The target is a GntR family transcriptional regulator from Alphaproteobacteria.

Target sequence: METINRTSAEPYYLQLARILENQIKSGKFKAGDRVPGETELCRSFDLARSTVRETLRALEQQRLIRMVPRRGAYVNDPNDNQWKLQVTQGFLETEAHSPDRSIDTAVIQSGFEPLPSFASKALGLNDGERGFVLERVRHIDGKAAMHSTNYLPADVGAVLIGKPVLEGKASLNQTLRQAGFSIFAARREVAAIAAPADTAKELGLARGAPVLLIQSTSRGEDGRPFDFYRSFVRSDVVTISVDAEAHGEPARGDA

Starting nanobody, numbered sequentially along the chain: EVQLVESGGRLVRTGGSLRLSCAASGLTGSRYRMSWFRQAPGKEREVVADISWKFGSTWHADFVKGRFTISRDNAKNTVYLQMNSLKPEDTAVYYCARRDLRGSGEYDHWGQGTQVTVSS

Here is the predicted structure of the unmutated complex.
């Protein structure tokens, strides 16, 4: 069993991170297993709480674990492509920092167009009003994963002109955030459907194969909708997830 | 090969109505808009209306709004322009065009045109 070398110049948090990484790689902790918490690690390795927190932060940054609020740290599945619907980050933004993933984005269509009625309605725009349309297909490790179209009000779409996002080389959410359009709230709806013809072609599916349709409207702090999208997702490639928690128990003093 | 053929242009009295058709062949996919343009003698070609092939959503220029209506019949690969309350200013050659939405969104196919003449 590996231990902390207290005479080494290497910081203790890096040593502990390596020990835990080796336990994950060896299979002592499997994907989905809970990693020992701060208190257990402090006791087991005789380390300060700050050192253990730094260790867990380093492992999370490497995507070896995920921190779940009030639940602890869990070992990631390196092959699990998850889109967590309850966060304000986008799929590409969440996955862009994984050293073990290759995400390729192809931009199929981009430009200002009269919006279809479903998009103008979702954005609170007039019927047929012009907006910006961004259609993309994403591959994860060479597998076609999702076919997405974003519809933006014209002024919001204008901030994308000349940006790497229009070449498939940057996150749309991050680009919009940098231009002052941060998601304050989003309504997201998921349905299982037969793949539309264009989607089946783009994702290499048989016509009518099942896909998940995710529709989302994002709003800023002022309540203004600024991004409506439809994403058609291969559920055999990407898992859609929501982490649910019970409400916290009342403080003891309530009894 | 995409080919566009307009028809229905003729002489009509002021206040009259006319329906133009654009028969399309060789269309593949759905990522395009179909447009009607017009060009009066000595003037620049101008867009009158367009329609999304995929969604059927339409746009009309202000100078024809309320008088002209673009529509499509996907089964017949045909685009229509219903022209009501015609004015002498509507006299022009009317063209059907396709705009490919992939890439830069350029017009890549044009019909030969059909003459509409509105007499006073």
């Amino acid at each position: 069993m590996e231990t902390i070398n207290r005479t080494s110049a290497e910081p203790y948090y890096l040593q502990l991170a390596r020990i835990l990484e080796n336990q994950i790689k060896s299979g002592k902790f499997k994907a989905g297993d809970r990693v020992p918490g701060e208190t257990e690690l402090c006791r087991s390795f005789d380390l300060a709480r700050s050192t253990v927190r730094e260790t867990l932060r380093a492992l999370e940054q490497q995507r070896l674990i995920r921190m779940v609020p009030r639940r602890g740290a869990y070992v990631n599945d390196p092959n699990d492509n998850q889109w967590k619907l309850q966060v304000t980050q986008g799929f590409l933004e969440t996955e862009a920092h994984s050293p073990d993933r290759s995400i390729d984005t192809a931009v199929i269509q981009s430009g200002f167009e009269p919006l279809p009625s479903f998009a103008s309605k979702a954005l609170g725009l007039n019927d047929g009003e012009r907006g910006f349309v961004l259609e993309r297909v994403r591959h994860i490790d060479g597998k076609a994963a999702m076919h997405s179209t974003n519809y933006l009000p014209a002024d919001v779409g204008a901030v994308l002109i000349g940006k790497p996002v229009l070449e498939g080389k940057a996150s749309l959410n991050q680009t919009l955030r940098q231009a002052g359009f941060s998601i304050f709230a989003a309504r997201r709806e998921v349905a299982a459907i037969a793949a539309p013809a264009d989607t089946a072609k783009e994702l290499g599916l048989a016509r009518g194969a099942p896909v998940l349709l995710i529709q989302s409207t994002s709003r800023g702090e002022d309540g203004r909708p600024f991004d409506f999208y439809r994403s058609f997702v291969r559920s055999d490639v990407v898992t859609i997830s929501v982490d649910a928690e019970a409400h916290g128990e009342p403080a003891r003093g309530d009894a | 090969e995409v080919q566009l053929v307009e028809s229905g242009g003729r002489l009509v009295r002021t206040g009259g109505s006319l329906r133009l058709s654009c028969a399309a062949s060789g269309l593949t996919g759905s990522r395009y808009r179909m447009s009607w343009f017009r060009q009066a003698p000595g003037k620049e070609r101008e867009v009158v209306a367009d329609i999304s092939w995929k969604f059927g959503s339409t746009w009309h220029a202000d100078f024809v709004k309320g008088r002209f209506t673009i529509s499509r019949d996907n089964a017949k690969n045909t685009v229509y322009l219903q022209m009501n309350s015609l004015k002498p200013e509507d006299t022009a050659v009317y063209y059907c065009a396709r705009r490919d939405l992939r890439g830069s969104g350029e017009y890549d196919h044009w019909g030969q045109g059909t003459q509409v003449t509105v007499s006073s």

All structures and effects on binding here are a prediction model's estimates, presumably reasonable but never measured.

Round 1 tries K54R in CDR2. The starting design cannot be placed reliably on the target, so Lys54 has no contacts to report. The edit is predicted to be harmful and is dropped. The Arg54 variant is just as uncertainly placed, leaving no structural explanation.

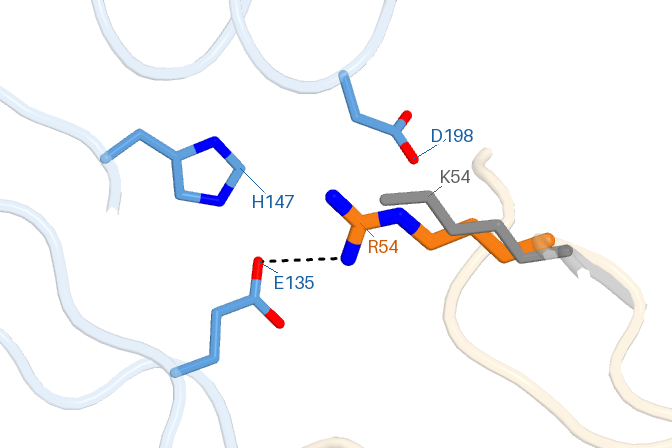
K54R, with the old side chain in gray, the new one in orange, and target Glu135, His147 and Asp198 in blue. Throughout, dashed lines are the polar contacts of just the one model drawn; the text follows the consensus of the predictions, so the two can differ.

Round 2 makes R31H in CDR1 of the starting design, where Arg31 likewise has no known partner. Predicted affinity falls, and Arg31 stays. The shorter, mostly neutral histidine brings no dependable binding mode.

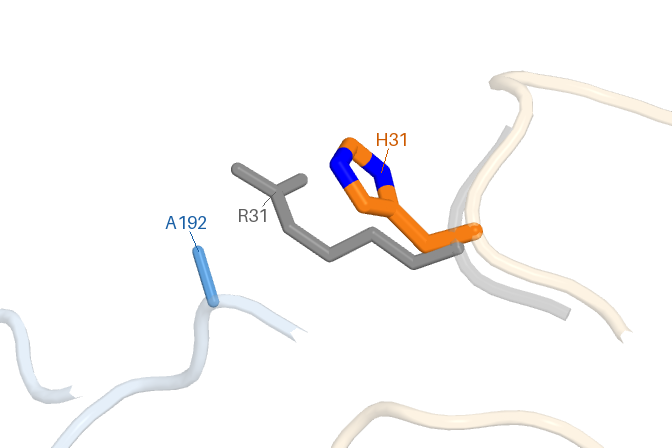
R31H near target Ala192, with the old binder laid onto the new pose.

Round 3 removes the same side chain altogether with R31G. The variant is a poorer predicted binder than the start and is set aside. Its placement is also unresolved, so contacts cannot say why arginine does better than either replacement.

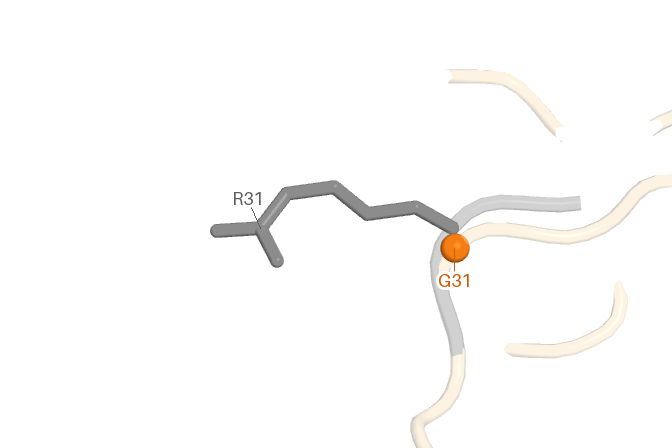
R31G, with the old binder laid onto the new pose and no target residue near enough to draw.

Round 4 tries G56D in CDR2, at a glycine with no assignable contacts. Predicted binding is greatly improved, and this becomes the best design so far. The nanobody now has a defined pose, in which Asp56 hydrogen-bonds to both the backbone and the side chain of target Ser117. A short carboxylate is well suited to accepting such bonds, and replacing a flexible glycine may also steady the loop.

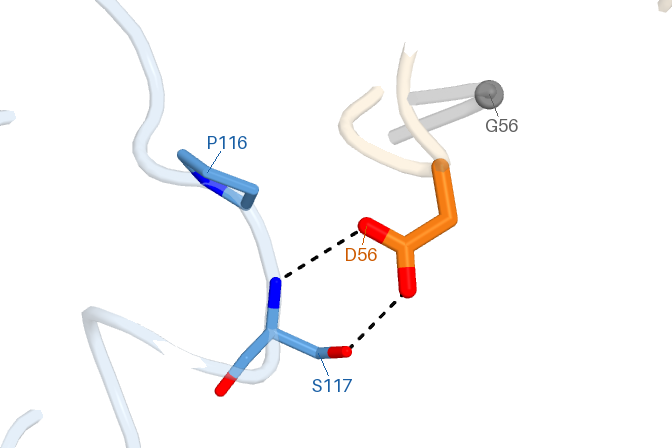
G56D beside target Pro116 and Ser117.

Round 5 adds K54R+R99K to the G56D design. There, Lys54 forms a salt bridge with target Asp198, and Arg99 in CDR3 forms one with target Glu113. Predicted affinity falls, so neither edit is kept. Arg54 pairs with target Glu135 as well as Asp198, while Lys99 keeps the bridge to Glu113 and lies against it. Binder Arg31, Leu101 and Gly103 gain contacts with target Glu202, Glu113 and Ser110, respectively. However, CDR2 loses its hydrogen bonds from Asp56 to target Ser117 and from Ser57 to target Pro114, which may outweigh those gains.

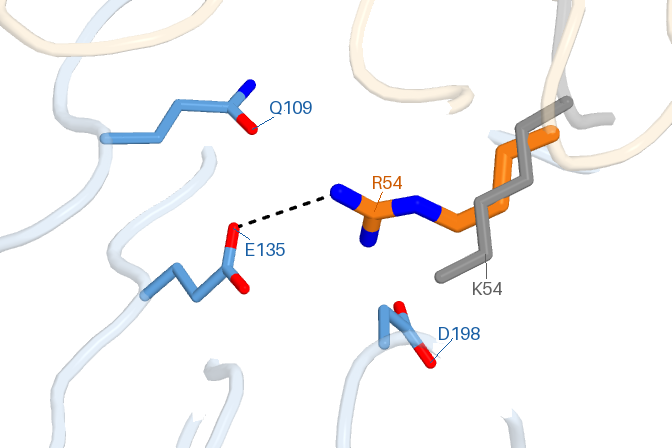
K54R with target Gln109, Glu135 and Asp198.

Round 6 tests S57W in CDR2. Ser57 rests against target Pro114 and hydrogen-bonds to its backbone. This is a far poorer predicted binder than the G56D design. With Trp57 the complex has no reliable arrangement, probably because the large indole neither fits the serine's space nor reproduces its hydrogen bond.

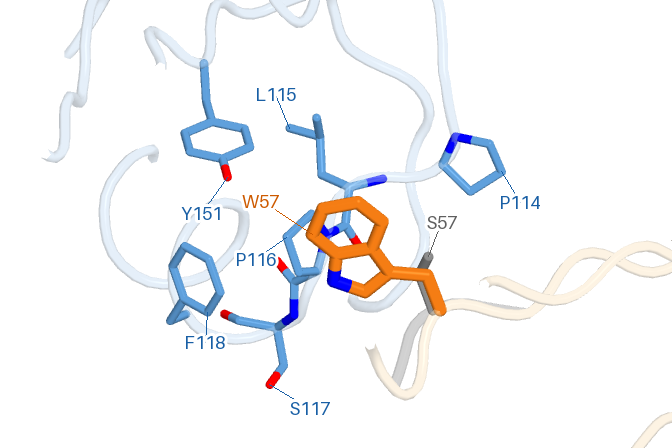
S57W laid onto the earlier design's pose, with target Pro114 through Phe118 and Tyr151.

Round 7 combines F55I+G103A. Phe55 in CDR2 lies against target Pro116 and Phe118, and Gly103 in CDR3 shares a backbone hydrogen bond with target Ile108. The pair is predicted to be very harmful and is discarded. The pose is no longer well defined. Losing the aromatic ring or restricting the CDR3 backbone could each be responsible, and this round cannot separate them.

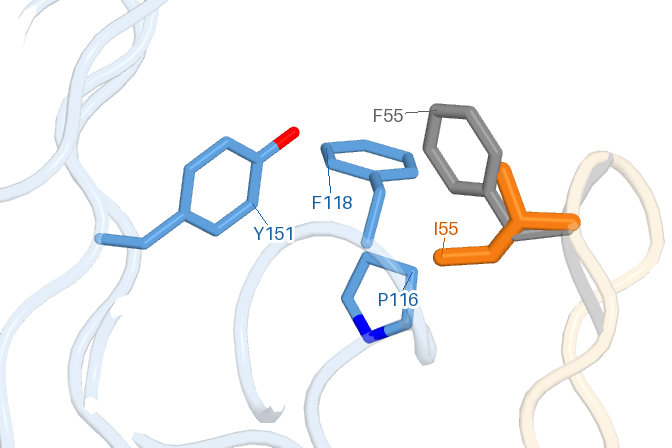
F55I laid onto the earlier design's pose, near target Pro116, Phe118 and Tyr151.

Round 8 makes D56G+R99K, changing the aspartate that bonds to target Ser117 and the arginine that pairs with target Glu113. Predicted binding is reduced, and the G56D design stands. Gly56 makes no consistent contact, and binder Ser57 loses its hold on target Pro114. Lys99 still pairs with Glu113 but sits near the positive charge of target Arg130. Binder Arg31, Leu101 and Gly103 gain the same contacts as in round 5, and a repulsion between binder Arg102 and target Lys201 disappears. Again, the lost CDR2 hydrogen bonds seem to matter more than gains elsewhere, though neither edit is isolated.

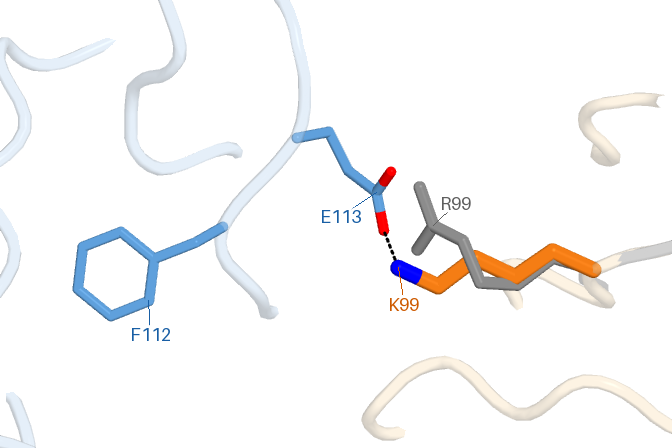
R99K near target Phe112 and Glu113, with the old binder laid onto the new pose.

Round 9 takes F55I alone, replacing the ring that contacts target Pro116 and Phe118. Predicted affinity falls sharply, so Phe55 stays. The variant cannot be placed with confidence, showing that this edit suffices for a loss like that of round 7, while the effect of G103A remains unknown. Isoleucine is hydrophobic too, but it lacks the flat aromatic face that probably suits the proline.

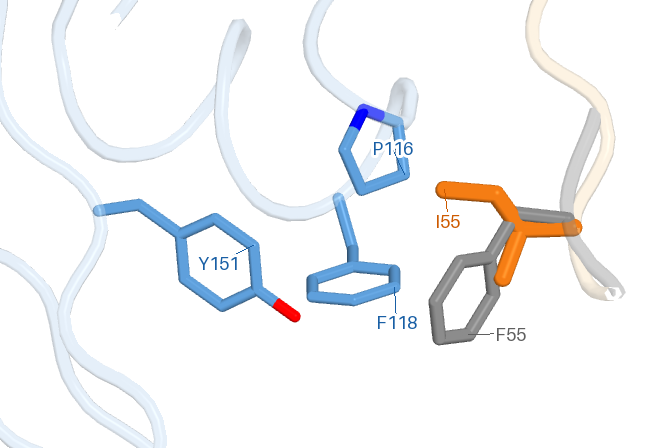
F55I alone, laid onto the earlier design's pose, with target Pro116, Phe118 and Tyr151.

Round 10 tries S57I at the serine that hydrogen-bonds to the backbone of target Pro114. Predicted binding is greatly reduced, and the edit is dropped. As with tryptophan, no trustworthy pose emerges. Both replacements add bulk and remove the hydroxyl, which suggests that this position needs a small hydrogen-bond donor.

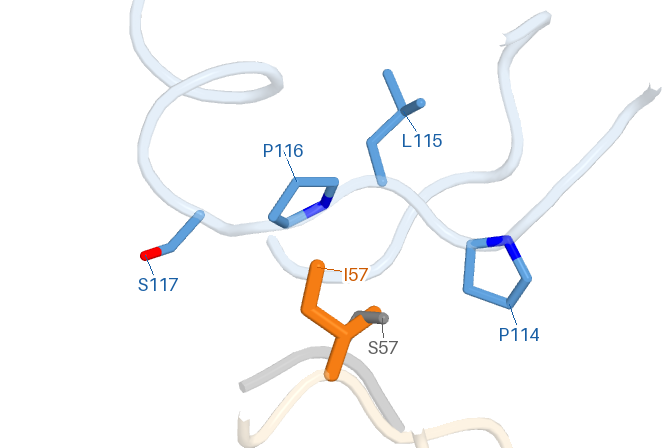
S57I laid onto the earlier design's pose, with target Pro114, Leu115, Pro116 and Ser117.

Round 11 applies K54R+D56L, where Lys54 pairs with target Asp198 and Asp56 bonds to target Ser117. The result is a much poorer predicted binder than the best design so far. Its position on the target is uncertain. A leucine side chain cannot accept hydrogen bonds from Ser117, which is a plausible cause, but K54R was unfavorable alone in round 1 and may contribute.

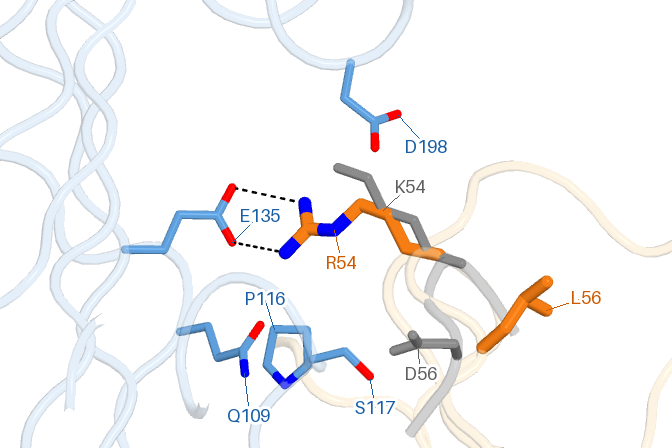
K54R+D56L with target Gln109, Pro116, Ser117, Glu135 and Asp198.

Round 12 tests R33V+S104G. Arg33 in CDR1 leans on target Pro114, while Ser104 in CDR3 has no lasting contact. Predicted affinity rises steeply, and both edits join G56D in the best design so far. The pose shifts, with Val33 against target Glu113 and Gly104 just grazing target Ser110. Binder Arg31 now meets target Gln109, and binder Asp50 touches target Pro114 and forms a salt bridge with target Arg130. In exchange, Phe55 leaves target Phe118, and Asp56 gives up its bonds to target Ser117. Removing the long, positive Arg33 may let Asp50 reach Arg130, and glycine may help CDR3 adjust, but the credit cannot be divided between the edits.

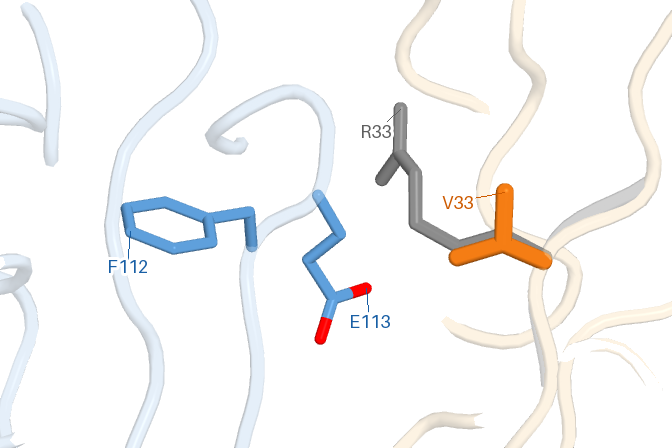
R33V near target Phe112 and Glu113, with the old binder laid onto the new pose.

Round 13 makes R99F+R102T in CDR3 of this new design. Arg99 now hydrogen-bonds to the backbone of target Phe112, close to the like charge of target Arg130, and Arg102 only brushes target Ile108 and Gln109. Together the edits are predicted to be harmful, and both arginines stay. Phe99 finds no stable partner, and Thr102 makes only marginal contact with Ile108. The lost hydrogen bond may cost more than relief from the repulsion returns, although R102T could share the blame.

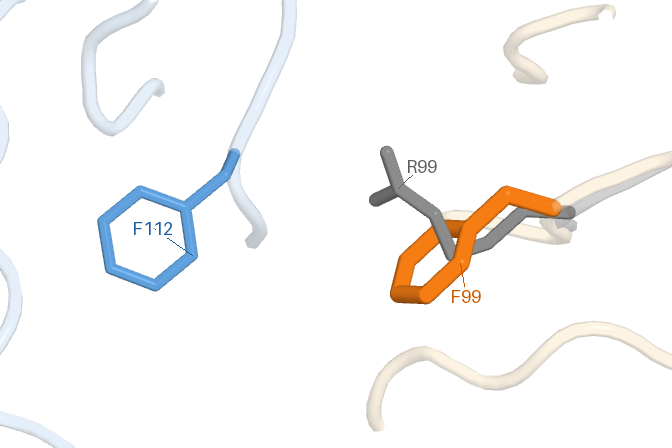
R99F beside target Phe112.

Round 14 tries V33W+D50E. Val33 sits against target Glu113, and Asp50 in CDR2 contacts target Pro114 and pairs with target Arg130. Predicted binding is severely reduced, and neither edit is carried forward. The variant has no dependable pose. Both side chains grow, so crowding near Glu113 and Pro114 is a likely reason, even though glutamate preserves the charge.

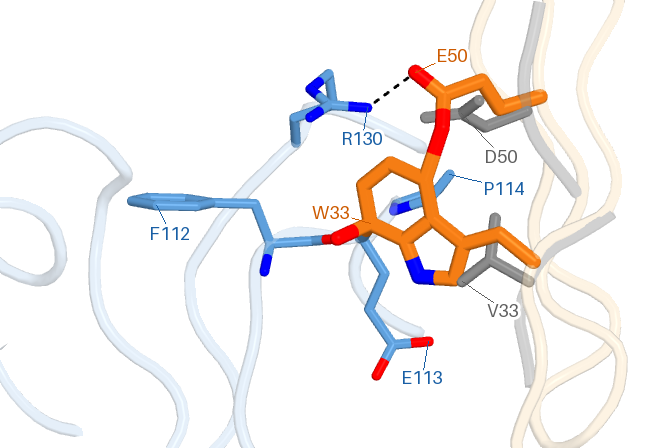
V33W+D50E with target Phe112, Glu113, Pro114 and Arg130.

The best design overall comes from round 12 and carries R33V+G56D+S104G. It is a far better predicted binder than the start, with a confidently modelled interface.

Final sequence: EVQLVESGGRLVRTGGSLRLSCAASGLTGSRYVMSWFRQAPGKEREVVADISWKFDSTWHADFVKGRFTISRDNAKNTVYLQMNSLKPEDTAVYYCARRDLRGGGEYDHWGQGTQVTVSS

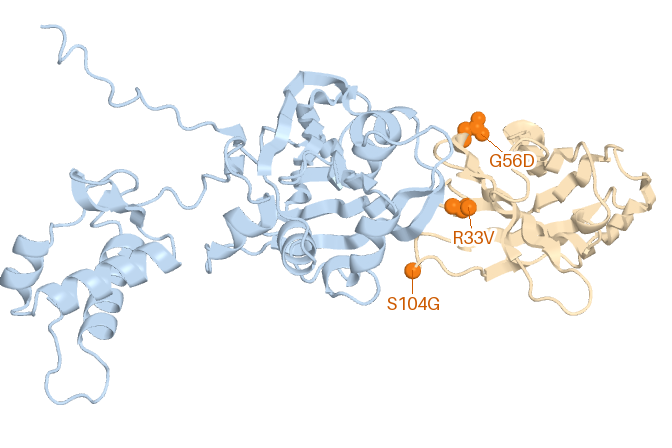
The final complex, with the target in pale blue, the binder in pale orange and the side chains changed by R33V+G56D+S104G as orange spheres.

The predictions favor a binder that covers the target's strand and loop from Ile108 to Pro116, with complementary charges around them. CDR2 supplies much of this. Position 55 favors an aromatic ring, with phenylalanine lying against target Glu113, Pro116 and Tyr151, and position 57 favors a small serine bonded to the backbone of target Pro114. Binder Ser52 hydrogen-bonds to target Glu113, Trp59 covers target Pro114, Glu129 and Arg130, and Leu101 in CDR3 pairs its backbone with that of target Ser110, though none of these three was varied.

Among the binder's charged residues, Arg31 pairs with target Glu135 and Glu202, Lys54 with target Glu135 and Asp198, and Asp50 with target Arg130, while Arg99 bonds to the backbone of target Phe112. Valine at 33 and glycine at 104 are favored as a pair. Aspartate at 56 first brought a defined pose, but its bonds to target Ser117 are absent from the final one, so its present role is uncertain.

The predictions argue against bulk at binder position 57, enlarging 33 and 50 together, and giving up the ring at 55. Even swaps between lysine and arginine deserve caution: every variant carrying K54R or R99K is a poorer predicted binder than its parent, including those that gain new contacts.